# Fitting a nanobody to a basic helical surface

Arginine and lysine pose a double problem for a binder: each carries a positive charge that is costly to take out of water, at the end of a long, partly greasy stalk. The site considered here, on a DUF5659 domain-containing protein from Spirochaetia, mixes these residues with small, nonpolar and polar ones along a helical face, with strands alongside. All structures and binding effects described here come from computational prediction, with no laboratory measurement behind them.

The target sequence: MEERVITTDLYEGAYYLCRGAQLANVAGKKWNGKIACELTFSSPQMAELQISFFKGEALVNLLTFRRMFGQVHALTYKEKRRCQNILKNGGSL

The starting nanobody: QVQLQESGGGLVQAGGSLRLSCKASGITISSYLLTWYRQAPGKERELVALIFTDGGTLTVDSVKGRFTISRDNVQNTVYLEMNNLKPEDTAVYYCNADNMDTGEEYWGQGTQVTVSS

A model of the two together, with the target as the first chain:
């Protein structure tokens, strides 16, 4: 059974990629006048992974994490750019 | 002038395969973050797959195991291999090149993929 977690935290997202979670969705949302990029991850154990992250018990290989963080950063960069262009052209998110 | 030109779309039956190509001119794709997006009628454009400058790839879970993004830096071309196609994959597919260091971004005009049941 697949579980899902939504986060805007790049470190949390990179951790999930390090643990083999899959990207389910990337969506920019307008929140408090800013664009927050929501990343949705799926895995059979997302609840367990989220708990480990917030309890400070998330252990990862450093170089793998560096690579996964770069990927999450790029995903967020692209989604925010897409959303900014929509807003500049008078659209809604 | 920079151009991204998609090709390889068409009509295919469910379970079939297609290979999309995105030929770039005016840029060297090895320096760009390369992305395939798709947009179904009445829906928002959504990310499908990326290939990073270091060659790493990422695909969304709805197409994981069925779609593969790749590039050929000699031919300056990005590909999307699509296997086991489903009606919900029906969309216009767009190629995107983005240089995060310079802020340059380019889009193709799109290629239609239609999957019939």
């Amino acid at each position: 059974m697949e579980e899902r977690v939504i986060t805007t935290d790049l470190y949390e997202g990179a951790y999930y990629l390090c643990r083999g979670a899959q990207l389910a969705n990337v969506a920019g949302k307008k929140w408090n006048g800013k664009i927050a990029c929501e990343l949705t991850f799926s895995s059979p154990q997302m609840a367990e992974l989220q708990i480990s992250f917030f309890k400070g018990e998330a252990l990862v290989n450093l170089l793998t994490f560096r690579r996964m963080f770069g990927q999450v950063h790029a995903l967020t960069y692209k989604e925010k750019r897409r959303c900014q262009n929509i807003l500049k052209n008078g659209g809604s998110l | 002038q920079v151009q991204l030109q998609e090709s390889g779309g068409g009509l295919v039956q469910a379970g079939g395969s297609l290979r999309l190509s995105c030929k770039a001119s005016g840029i060297t794709i090895s320096s760009y973050l390369l992305t395939w997006y798709r947009q179904a009628p009445g829906k928002e454009r959504e990310l499908v797959a990326l290939i990073f400058t270091d060659g790493g790839t990422l695909t969304v879970d709805s197409v994981k195991g069925r779609f593969t993004i790749s590039r050929d830096n000699v031919q300056n071309t990005v590909y999307l291999e699509m296997n086991n196609l489903k009606p919900e994959d029906t969309a216009v597919y767009y190629c995107n090149a983005d240089n995060m260091d310079t802020g340059e971004e380019y889009w193709g005009q799109g290629t239609q993929v239609t999957v019939s049941s």

Residues are numbered sequentially along each chain, without an antibody numbering scheme. At the start, the binder's CDR3 loop lies against target A74, Y77, K78 and R81, and CDR1 also meets K78. CDR2 reaches target R67, Q71, A74 and L75, while framework residue D61 holds the strands. Each mutant is compared with the parent sequence, meaning the best design up to that point.

## CDR3 and CDR2 along the helix

In this binder, G103→S is not predicted to alter binding. The CDR3 glycine hydrogen-bonds to target R81 through its backbone, and serine does the same, so the added hydroxyl appears to contribute little. The parent sequence keeps glycine.

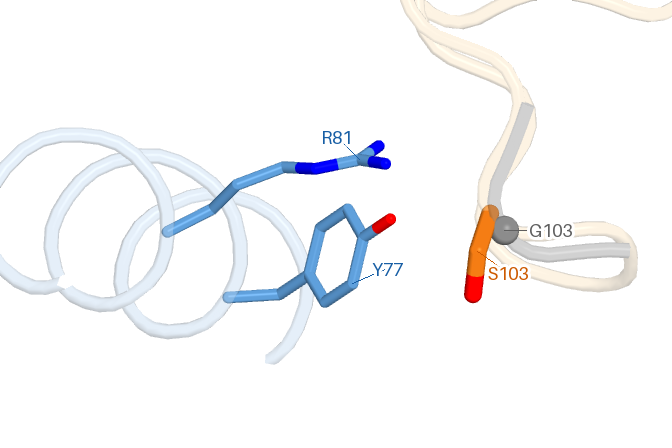
G103→S near target Y77 and R81, with the old side chain in gray, the new one in orange and target residues in blue. Each close-up shows one of several predicted models, with close polar atoms joined by dashes; the description keeps to bonds found in a majority of the models.

When F52→Y is introduced, the modelled complex is weaker. The CDR2 phenylalanine rests against target Q71 and A74, whereas tyrosine meets G70 and A74. Binder T57 gains a backbone hydrogen bond to Q71, but D61 loses its salt bridge to target R4 and its contacts with A24 and S42. Making room for the hydroxyl may shift the whole binder, and the replacement is dropped.

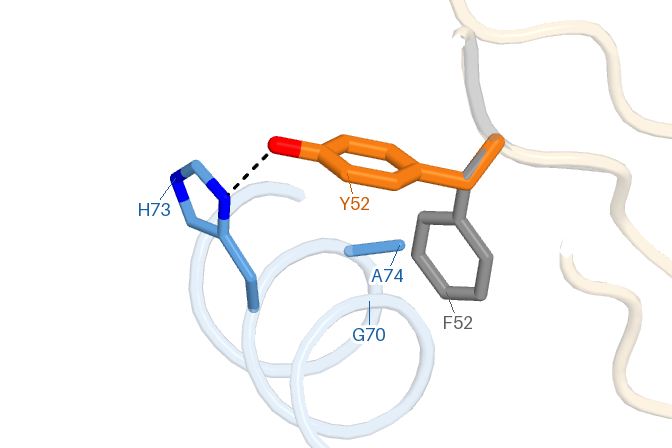
F52→Y beside target G70, H73 and A74, with the old binder laid onto the new pose.

For D98→V, the model expects binding to fall sharply. This CDR3 aspartate forms salt bridges with target K78 and R81 and a hydrogen bond with Y77. The mutant cannot be placed reliably on the target, so its contacts are unknown, but the missing negative charge is the likely cause. Aspartate stays.

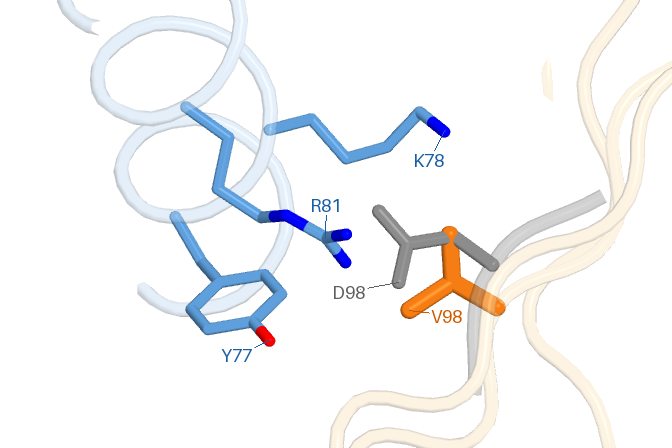
D98→V with target Y77, K78 and R81.

For the T59→V mutant, predicted affinity stays level with the parent sequence. Both side chains only graze target L23 from CDR2, so trading a hydroxyl for a methyl probably matters little. Threonine is retained.

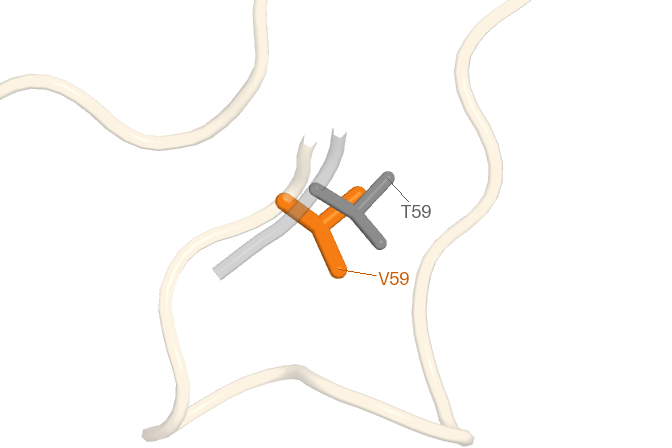
T59→V, with no target residue close enough to be drawn.

The M100→S mutant should, by prediction, bind less tightly than the parent sequence. Methionine in CDR3 covers target A74 and Y77, while the short, polar serine reaches only Y77. Binder D98 also loses its hold on Y77, although T59 gains a backbone hydrogen bond to target Q22. Reduced nonpolar cover is a plausible explanation, and methionine remains.

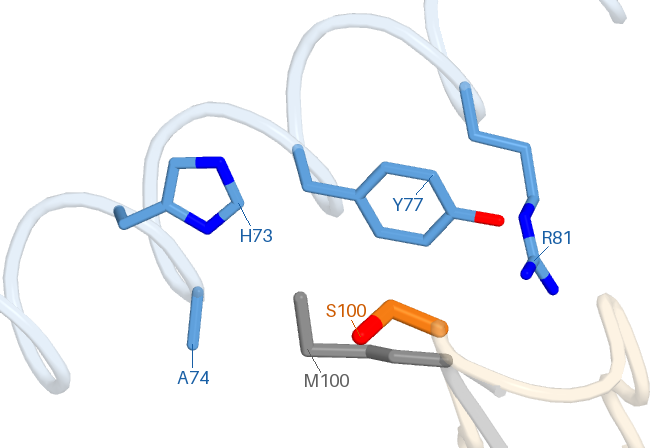
M100→S among target H73, A74, Y77 and R81.

## CDR1, CDR2 and the surface around target Q71

With L33→I/G56→N/T57→A, predicted binding goes up. In CDR1, leucine leans on target K78, whereas isoleucine only brushes A74 and K78. In CDR2, asparagine adds a faint touch on target Q71 to glycine's faint touch on R67, and position 57 has no stable contact before or after. Binder Y37 lets go of target K78, and D98 of Y77. These contacts do not explain the gain, and this mutant alone cannot credit any one replacement. All three enter the parent sequence.

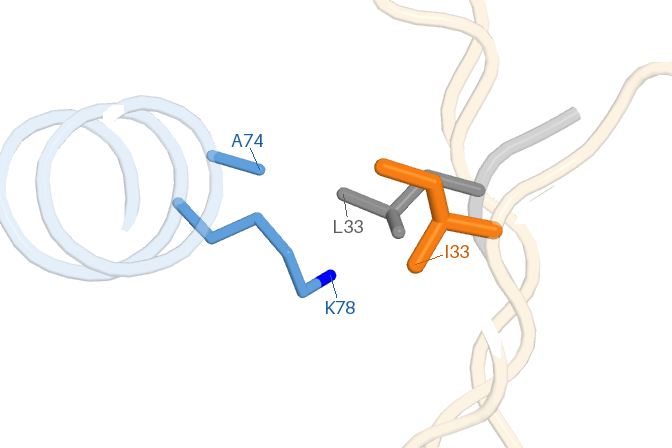
L33→I next to target A74 and K78.

In this binder, F52→L boosts computed binding. The ring, now lying against target Q71, gives way to a leucine that settles over G70, where the lack of a side chain exposes the helix backbone. Binder N56 gains a hydrogen bond to the backbone of target R67, while framework Y37 and L47 pick up target K78 and L75, respectively. The smaller side chain may let the surfaces fit more closely. Leucine is carried forward.

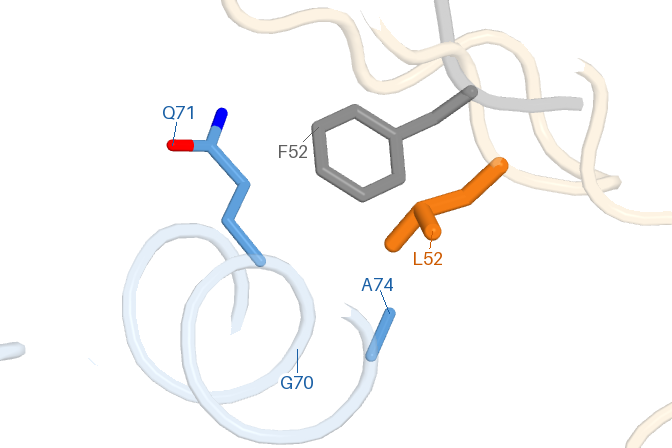
F52→L with target G70, Q71 and A74.

When A57→H is introduced, the predicted complex is about as tight as before. In the current parent sequence, this position hydrogen-bonds to target Q71 through its backbone. Histidine preserves that bond and adds no contact of its own, so alanine stays.

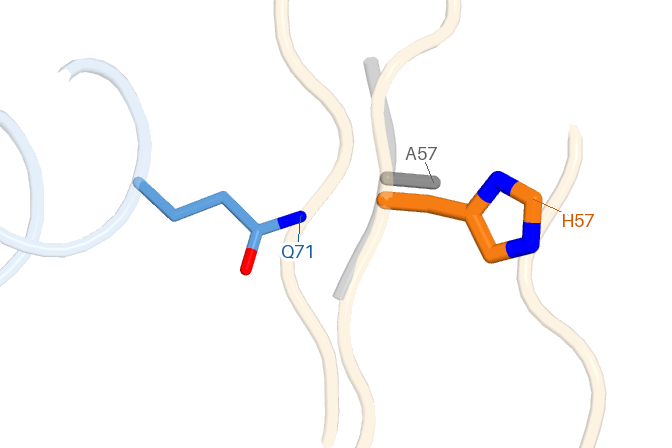
A57→H beside target Q71.

## Polar contacts from target R67 to R81

For G103→S, now on the updated parent sequence, the model expects binding to hold. Glycine here only skims target Y77 and R81, and serine restores the backbone hydrogen bond to R81. That bond seems to be worth little, and glycine is kept.

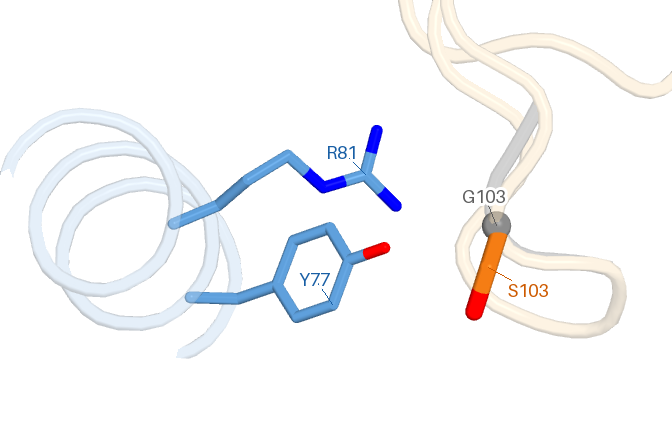
G103→S with target Y77 and R81.

For the A57→T mutant, predicted affinity falls relative to the parent sequence. The backbone bond to target Q71 survives, but binder D61 no longer nestles against target L23. Since the larger histidine is tolerated, size alone is an unlikely cause; threonine's branching close to the backbone may suit this loop poorly. Alanine stays, and the result hints that it helped in the earlier triple mutant.

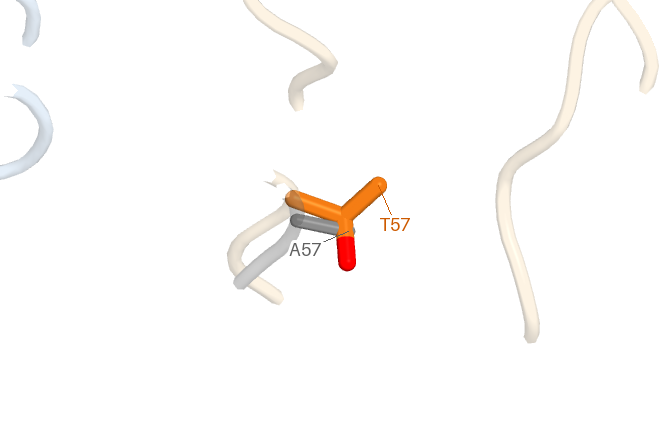
A57→T, with no target residue near enough to be shown.

The N56→D mutant is expected to bind less tightly than the parent sequence. Asparagine lies against target R67 and Q71, hydrogen-bonding to Q71 and to the backbone of R67. Aspartate keeps the Q71 contacts but exchanges the backbone bond for a salt bridge with R67.

Elsewhere, binder L50 and D98 gain contacts with target A74 and Y77, while T35, L52 and D61 lose their packing against target K78, G70 and L23, respectively. An amide can donate a hydrogen bond to a backbone carbonyl and a carboxylate cannot, which may matter more here than pairing charges. Asparagine is retained.

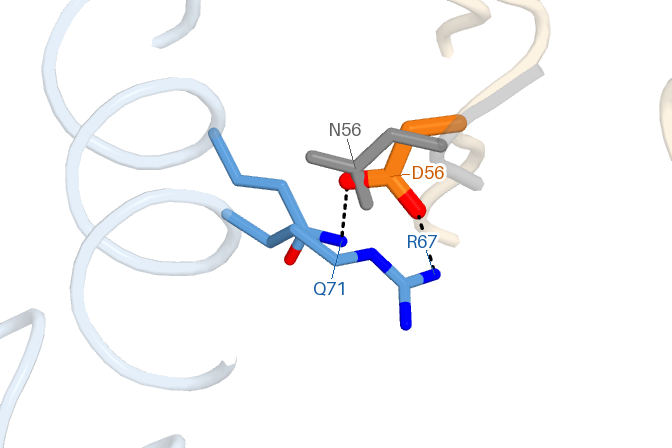
N56→D with target R67 and Q71.

With E105→I, modelled binding goes down steeply. The CDR3 glutamate both lies along target R81 and forms a salt bridge with it. Isoleucine keeps only the packing, and a new hydrogen bond from binder T35 to target K78 does not compensate. As at binder position 98, the charge appears to be what counts, so glutamate stays.

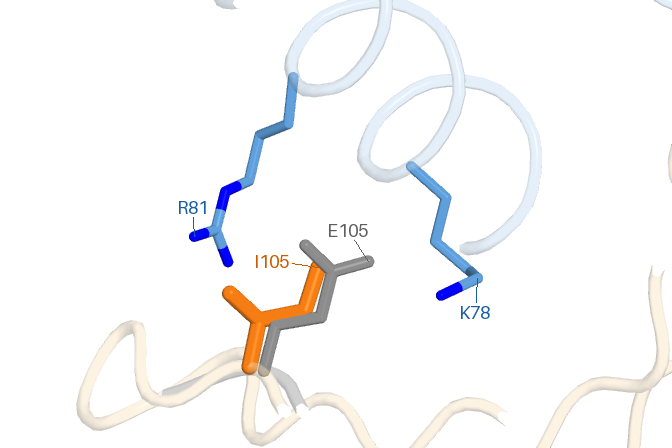
E105→I near target K78 and R81.

## The patch around target A74 and L75

In this binder, T35→W is predicted to boost binding. The CDR1 threonine touches only target K78, whereas tryptophan spreads across A74, L75 and K78. Its broad ring plausibly suits the nonpolar surface formed by alanine, leucine and the lysine stalk. Binder L50 takes over from L47 on target L75, L58 reaches target L17, and D98 regains its hydrogen bond to target Y77. Tryptophan joins the parent sequence.

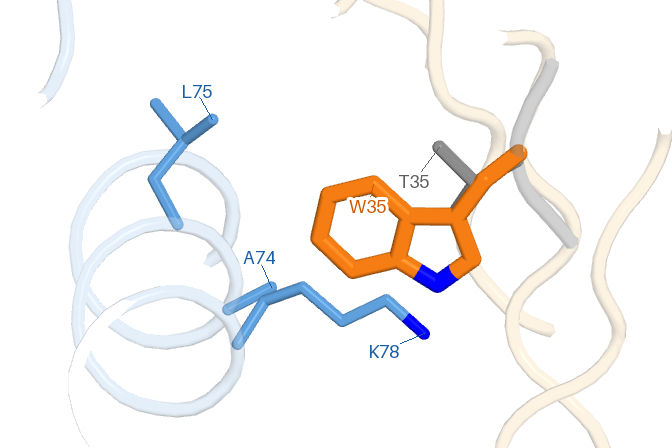
T35→W with target A74, L75 and K78.

When M100→L is introduced, the computed strength of the complex is essentially no different. Methionine now touches target H73, A74 and Y77, and leucine keeps the last two. Binder D98 loses its Y77 contacts, just as with serine at position 100, which suggests that serine's penalty comes more from uncovering A74. Methionine remains.

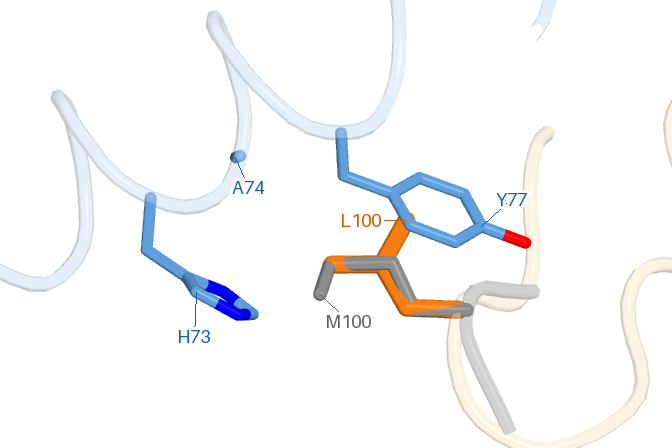
M100→L beside target H73, A74 and Y77.

For W35→T/L52→F/A57→T, the model expects binding to fall. Binder position 35 gives up target A74 and L75, position 52 moves from G70 to Q71 and A74, and position 57 loses its backbone bond to Q71. Binder N56 also loses its hydrogen bonds to target R67 and Q71. The cost cannot be divided among these returns to starting residues, though it agrees with the single replacements at each position. None is kept.

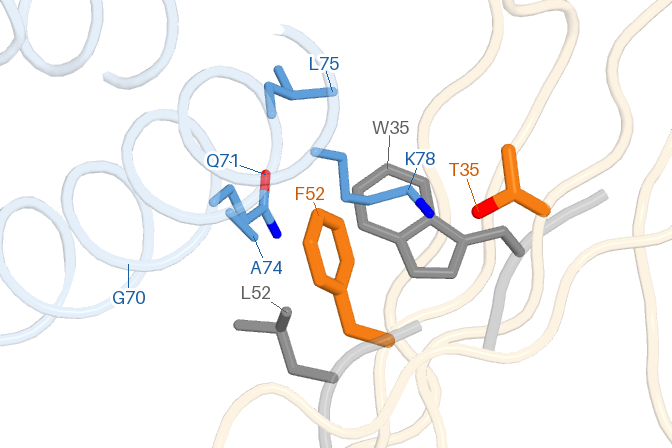
W35→T/L52→F with target G70, Q71, A74, L75 and K78.

For the L50→I mutant, predicted affinity stays level. The CDR2 leucine sits against target L75, while isoleucine only grazes A74, and binder D98 again lets go of target Y77. These contacts seem dispensable, perhaps in part because binder W35 also covers L75. Leucine stays.

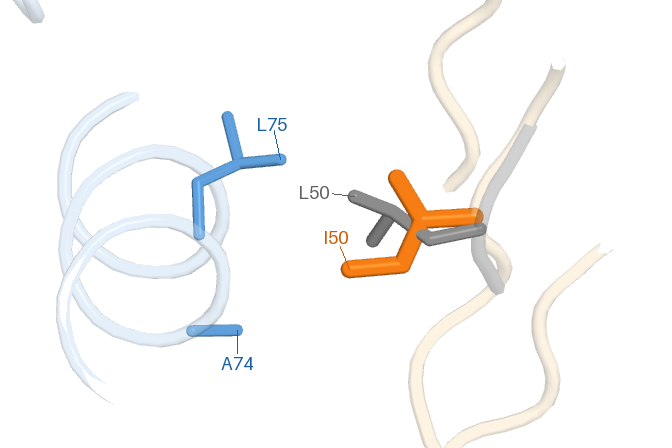
L50→I near target A74 and L75.

## What this target wants from a binder

The best design carries L33→I/T35→W/F52→L/G56→N/T57→A. It is predicted to bind far better than the starting nanobody, and its interface is modelled with confidence.

Its sequence: QVQLQESGGGLVQAGGSLRLSCKASGITISSYILWWYRQAPGKERELVALILTDGNALTVDSVKGRFTISRDNVQNTVYLEMNNLKPEDTAVYYCNADNMDTGEEYWGQGTQVTVSS

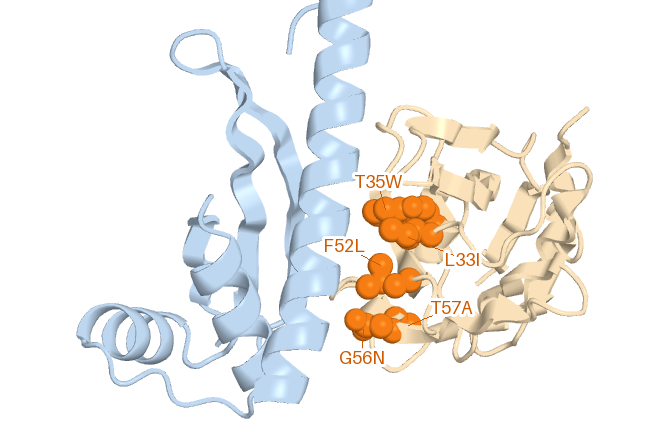
The whole final complex, with the target in pale blue, the binder in pale orange and side chains that differ from the start as orange spheres.

Above all, the predictions favor acidic side chains at binder positions 98 and 105, facing target K78 and R81. Beside them they favor nonpolar cover: tryptophan at 35 across target A74, L75 and K78, and methionine or leucine at 100 over A74 and Y77. In CDR2 they prefer leucine at 52 against target G70, asparagine at 56 for target R67 and Q71, and alanine or histidine at 57. Binder D61 holds the target's strands, although no replacement tests its importance.

The choices they disfavor are nonpolar replacements for D98 or E105, serine at 100, an aromatic ring at 52, aspartate at 56 and threonine at 57. Even on this basic surface, an acid is favored only in particular places: opposite target R67, a neutral amide that reaches the backbone is predicted to bind better.